Side-chain preferences of a minibinder against the KH domain of Era

The target is the type-2 KH domain of Era, a GTPase involved in bacterial ribosome assembly, from Maricaulis maris. Its binding site spans helices, neighbouring strands and loops, and combines hydrophobic side chains with polar and charged groups.

Target sequence: LHEELPYASMVETEVWKKLRDGSLRIEQSIIVERETQKPIVLGKGGSAVKSIGEASRKELEEVLGCKVHLFLNVKVDA

The binder is a three-helix protein of 72 residues.

Starting sequence: PMPELEAHREEFHNTMKEIIKILEKDPKLAREIHAKQKEIVWEMARQGYSSKVINYFLFLLDVVATKFILMQ

This is the structural model for those sequences.
Amino acid sequence: LHEELPYASMVETEVWKKLRDGSLRIEQSIIVERETQKPIVLGKGGSAVKSIGEASRKELEEVLGCKVHLFLNVKVDA
Amino acid sequence: PMPELEAHREEFHNTMKEIIKILEKDPKLAREIHAKQKEIVWEMARQGYSSKVINYFLFLLDVVATKFILMQ
């Protein structure tokens, strides 16, 4: 397959915590297979991950019906 | 960019609503959804979705699945 195709990445939800004010704290990792894949997922200055995170947060608020605090990182699966 | 994600927002919103309805009736399927992420990624890639759009979908999907995994 061409190297620019999606890698066999996964998403893991690391933290799911309902806060006292009714909002939801979610921490997620994008797990990639190789170190060379992290920059592609992050984008320049982390901009790709940030834009995906903001779109995801807004949509999750609509789907779940509460405020969402979303934190994302990219990890390599050894 | 942002326009690419926005172009899929309605589609993915409707998909998540359908998945939630399914999981409300059979929450055990949530673990299967989580386990099948690699298959979903490859199928979306085959259909021509970009990596950015696929990651956006996976973020939504994994949160929804995790909600129902934790409810068990």
């Amino acid at each position: 397959l061409h190297e620019e195709l999606p890698y066999a990445s996964m998403v893991e939800t690391e933290v799911w915590k309902k806060l006292r004010d009714g909002s939801l704290r979610i921490e997620q990792s994008i797990i990639v297979e190789r170190e060379t894949q992290k920059p592609i997922v992050l984008g320049k200055g982390g901009s790709a991950v940030k834009s995906i995170g903001e779109a995801s947060r807004k949509e999750l608020e609509e789907v779940l019906g509460c405020k969402v605090h979303l934190f994302l990182n990219v990890k390599v699966d050894a | 960019p942002m326009p690419e994600l926005e172009a899929h927002r309605e589609e993915f919103h409707n998909t998540m609503k359908e998945i939630i309805k399914i999981l409300e009736k059979d929450p055990k399927l949530a673990r299967e959804i989580h386990a099948k992420q690699k298959e979903i990624v490859w199928e979306m890639a085959r259909q021509g979705y970009s990596s950015k759009v696929i990651n956006y979908f996976l973020f939504l999907l994994d949160v929804v699945a995790t909600k129902f995994i934790l409810m068990q």

All structures and binding effects described here are computed, and would have to be confirmed by experiment. Each variant is made from and compared with the baseline, the best design up to that point. Target residues are always identified as such; all others belong to the binder.

1. Val63Ala brings a predicted gain in complex formation. In helix 3, valine lies against target Trp16, Ile26 and Leu60, whereas alanine reaches only the leucine. Since fewer contacts accompany a better result, the branched side chain may have been crowding this spot. Ala63 enters the baseline.

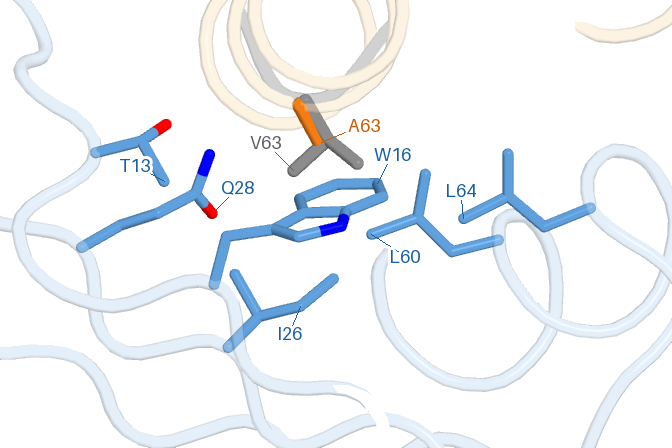
Val63Ala, with the old side chain in gray, the new in orange, and target residues including Trp16, Ile26 and Leu60 in blue. Throughout, dashed lines are the polar contacts of just the one model drawn; the text follows the consensus of the predictions, so the two can differ.

2. With Trp42Arg and Ser51Lys applied, binding is predicted to be maintained. Trp42 in helix 2 has no stable partner, while arginine rests against target Tyr7. In helix 3, Ser51 grazes target Pro6, and lysine is just as loosely engaged with target Leu5, Ser9 and Val41. These contacts seem to offer no net benefit, and neither substitution is kept.

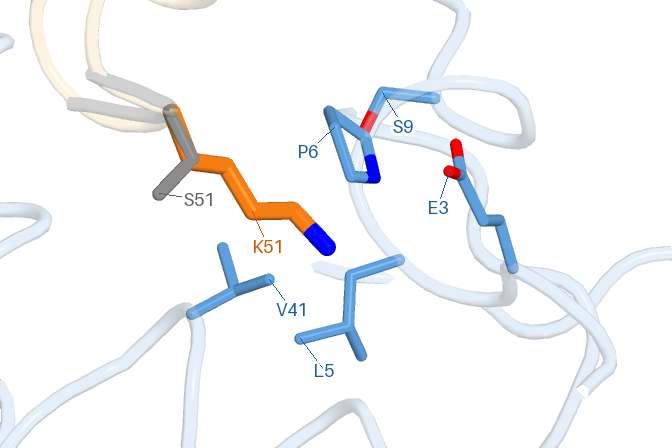
Ser51Lys beside target Leu5, Pro6, Ser9 and Val41.

3. Variant Ala45Glu behaves in the model as a binder equivalent to the baseline. This helix 2 position gives up contact with target Pro6 for a glancing approach to target Ala8. The added carboxylate finds no charged partner on the target, and alanine stays.

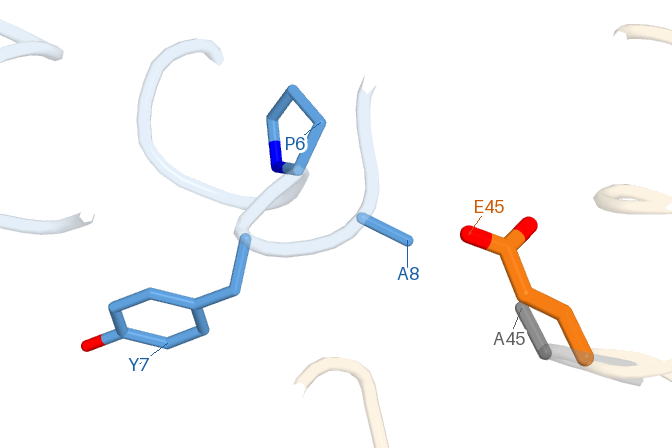
Ala45Glu with target Pro6, Tyr7 and Ala8.

4. Leu5His and Lys52Met together make no appreciable difference to computed complex formation. In helix 1, histidine preserves the contacts of leucine with target Ser51 and Ile52 but loses target Ala55. In helix 3, methionine meets target Ile52 as lysine does, plausibly because both offer a long, flexible stretch of nonpolar atoms. The pair is not adopted.

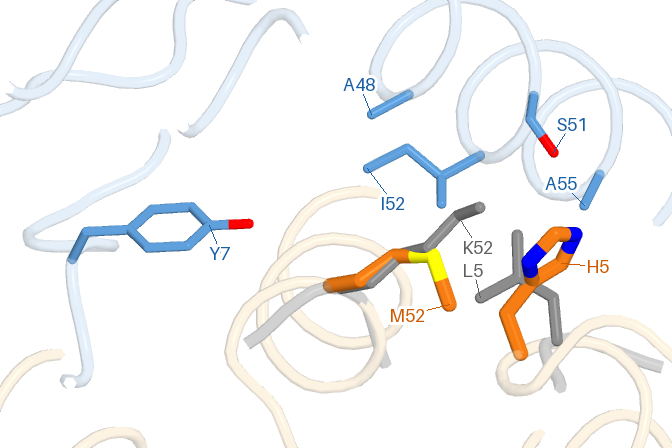
Leu5His and Lys52Met near target Ala48, Ser51, Ile52 and Ala55.

5. With Leu5Val applied, predicted binding is probably reduced. Leucine covers Ser51, Ile52 and Ala55 on a target helix, while the shorter valine only brushes the last of these. Reach may therefore matter here, which would fit the tolerance of histidine in the preceding variant. Leu5 is retained.

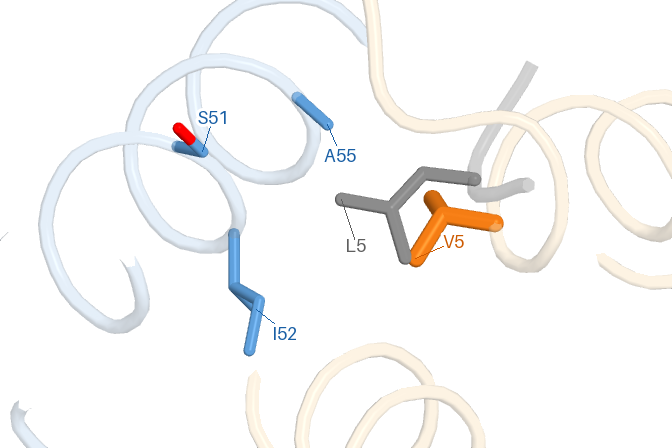
Leu5Val opposite target Ser51, Ile52 and Ala55.

6. Variant Ala63Ile is modelled as a severely compromised binder. Where alanine touches only target Leu60, isoleucine also meets target Trp16, Ile26 and Gln28. Elsewhere, Asn55 parts from target Ile30 and Lys38 from target Met10. Taken with the result for valine, this suggests that bulk at position 63 keeps helix 3 from seating properly, whatever contacts it adds. Ala63 remains.

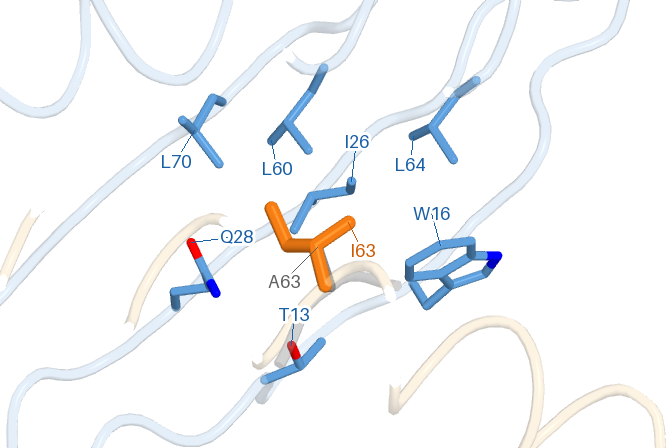
Ala63Ile among target Trp16, Ile26, Gln28 and Leu60.

7. For Met2Asp with Trp42Arg, the predicted consequence for complex formation is a gain. Met2, in the N-terminal loop, scarcely reaches target Glu54, whereas aspartate settles against target Ser51, whose hydroxyl suits a carboxylate. Neither residue at position 42 holds a lasting target contact here. Lys52 also gains target Ala48, and Tyr56 shifts from target Ser56 to target Ile52. Neither substitution is tested alone, so the gain belongs to the pair, and both are carried forward.

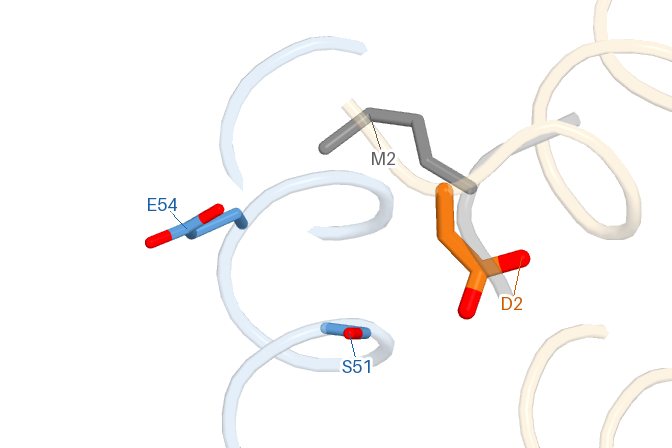
Met2Asp with target Ser51 and Glu54.

8. With Phe59Val applied, binding is expected to be slightly enhanced. In the middle of helix 3, valine keeps the hydrophobic contacts with target Val11, Ile30 and Leu72 and the backbone hydrogen bond to target Gln28. The ring's packing against target Gln28 and Ile52 is lost, while Tyr56 recovers target Ser56. A compact side chain may fit this hollow a little more easily. Val59 joins the baseline.

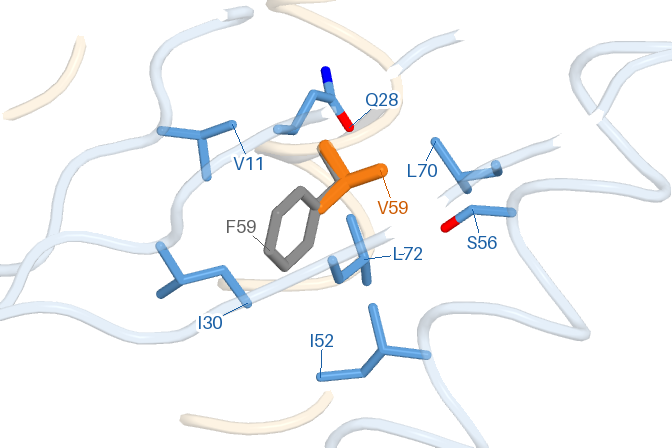
Phe59Val surrounded by target Val11, Gln28, Ile30, Ile52 and Leu72.

9. Variant Leu70Trp is predicted to bind about as well as the baseline. Near the end of helix 3, both side chains lean on target Trp16. The larger ring finds no further partner, so leucine appears sufficient and is kept.

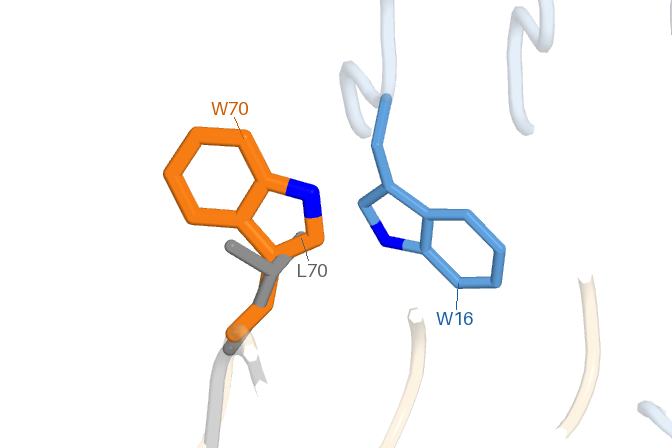
Leu70Trp next to target Trp16.

10. Val59Thr leaves modelled complex formation essentially unchanged. Threonine, similar to valine in shape, retains target Val11 and Leu72 and the backbone hydrogen bond to target Gln28. It loses target Ile30 but forms a hydrogen bond with target Ser56, which may offset the cost of burying a hydroxyl. The baseline keeps valine.

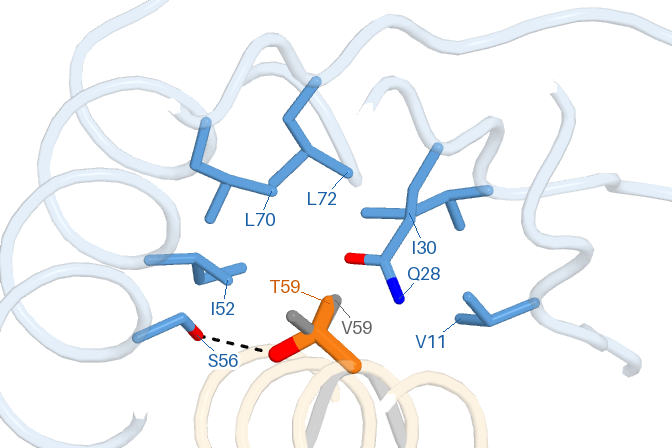
Val59Thr with target Val11, Gln28, Ile30, Ser56 and Leu72.

11. With Lys17Val applied, computed binding holds at about the same level. Both residues make only fleeting contact from helix 1 with target Val63, so the added hydrophobicity presumably has little to act on. Lysine stays.

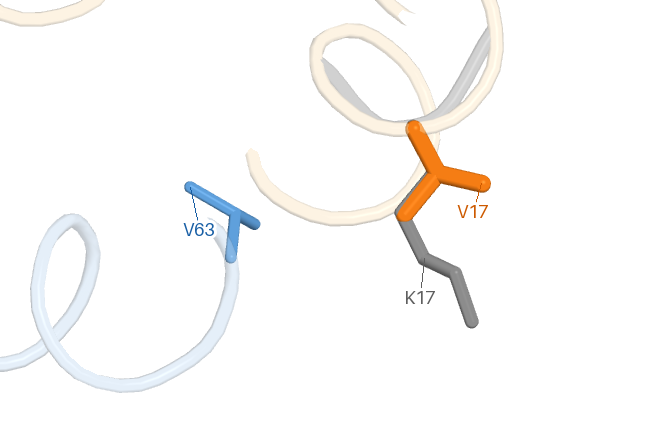
Lys17Val near target Val63.

12. Variant Ala45Ile behaves as the baseline's equal in predicted binding. Alanine has no persistent target contact in this background, and isoleucine extends to target Pro6. Val59 meanwhile loses target Ile30. Reaching the target loop brings no evident net advantage, and the substitution is set aside.

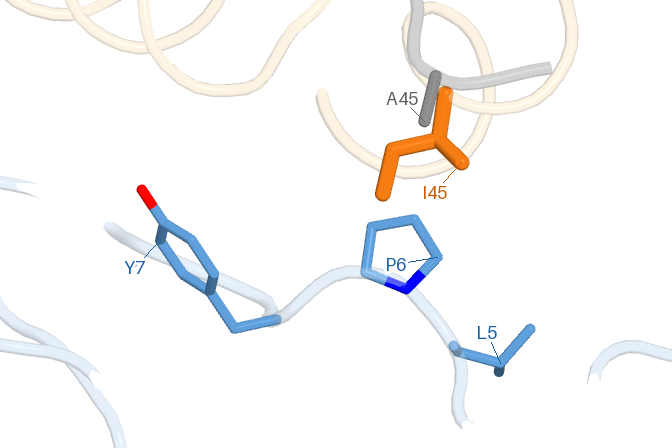
Ala45Ile beside target Leu5, Pro6 and Tyr7.

13. Ala65Leu has no clear effect on predicted complex formation. Although position 65 lies in helix 3, neither side chain engages the target consistently, which probably explains why bulk is tolerated only two residues from Ala63. Leucine is not adopted.

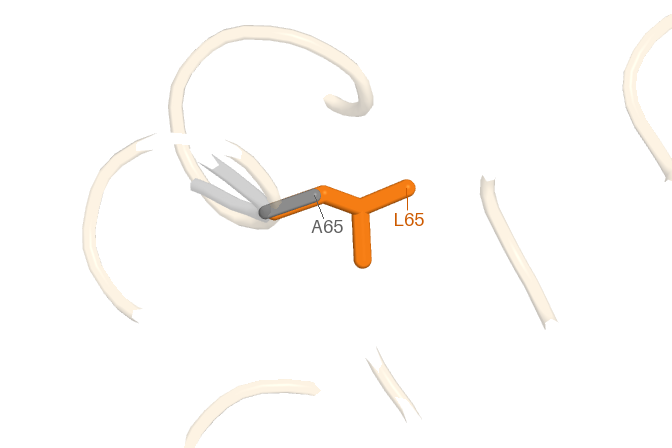
Ala65Leu, with no target residue near enough to be drawn.

14. With Val59Trp applied, binding is predicted to be reduced. Tryptophan keeps the partners of valine and adds packing against target Gln28, Val49 and Ile52. However, Tyr56 loses target Ser56, the contact it regained when phenylalanine was removed. The indole may be too large for the hollow and displace its neighbours. Val59 is retained.

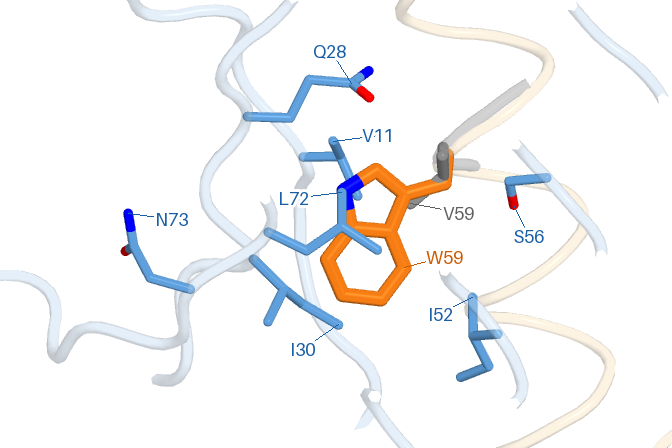
Val59Trp among target Val11, Gln28, Ile30, Ile52 and Leu72.

15. The variant combining Arg46Tyr and Gly48Leu is modelled as a binder comparable to the baseline. In helix 2, tyrosine reaches target Glu3 where arginine has no regular partner. Position 48, in the following loop, forms no stable target contact with either residue. Tyr49 and Ser51 gain hydrogen bonds to the target while Asn55 loses one, perhaps an even exchange. Neither substitution is kept.

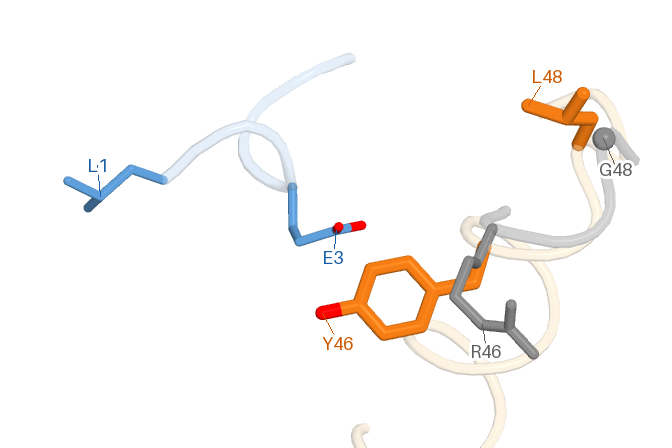
Arg46Tyr and Gly48Leu with target Leu1 and Glu3.

16. Met16Arg with Val59His produces a predicted loss in complex formation. Met16 in helix 1 only skims target Glu59 and Val63, whereas arginine forms a salt bridge with that glutamate. Histidine adds hydrogen bonds to target Gln28 and Ser56 and touches target Ile52, but loses target Ile30. Burying a polar ring may cost more than these bonds return, although the effects of the two substitutions cannot be separated. The baseline stands.

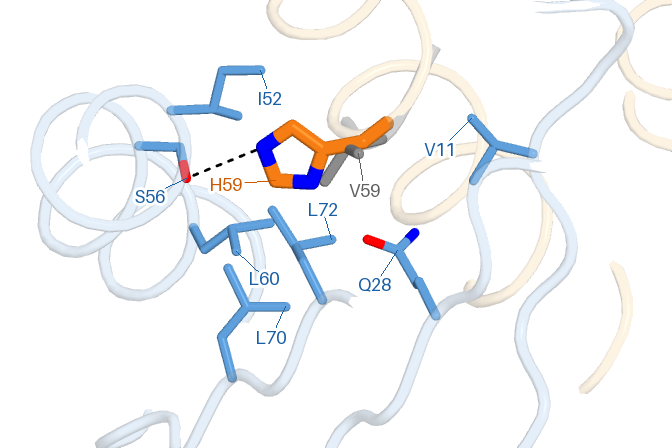
Val59His with target Val11, Gln28, Ile52, Ser56 and Leu72.

The best design overall is variant 8, which carries Met2Asp, Trp42Arg, Phe59Val and Val63Ala. It is predicted to bind far better than the starting design, and its interface is modelled with confidence.

Final sequence: PDPELEAHREEFHNTMKEIIKILEKDPKLAREIHAKQKEIVREMARQGYSSKVINYFLVLLDAVATKFILMQ

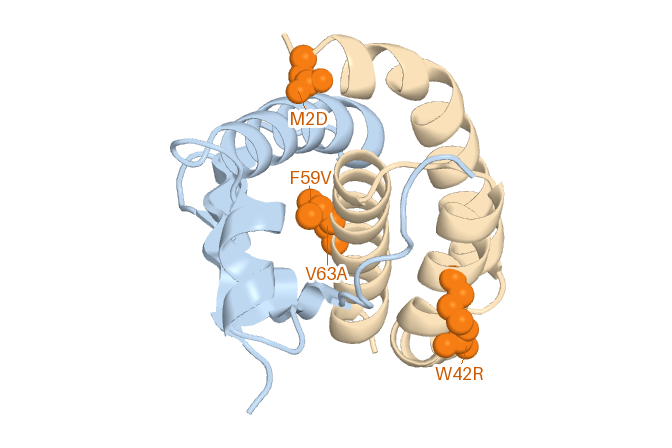
The final complex, with the target in pale blue, the binder in pale orange and the side chains that differ from the start as orange spheres.

The predictions favour an interface carried by helix 3. Tyr56 and Leu60 lie along a target helix, Leu58 and Val59 cover target Val11, and Thr66, Lys67 and Leu70 gather around target Trp16. Polar side chains secure this packing, with Asn55 hydrogen bonded to target Ser9, and Asp62 and Thr66 to target Thr13. In helix 1, Arg9 pairs with target Glu62 and His13 with target Glu59, while Gln37 in helix 2 bonds to the backbone of target Val11. Most of these roles are inferred from the structure alone.

Among the positions varied, the models prefer a very small side chain at 63, a compact one such as valine or threonine at 59, and probably one with the reach of leucine at 5. Asp2 and Arg42 are favoured as a pair. The substitutions tried at 17, 45, 46, 48, 65 and 70 offer little. The predictions chiefly argue against excess bulk at the centre of the interface, namely tryptophan at 59 and, above all, isoleucine at 63, each of which touches more of the target yet is expected to bind it less well.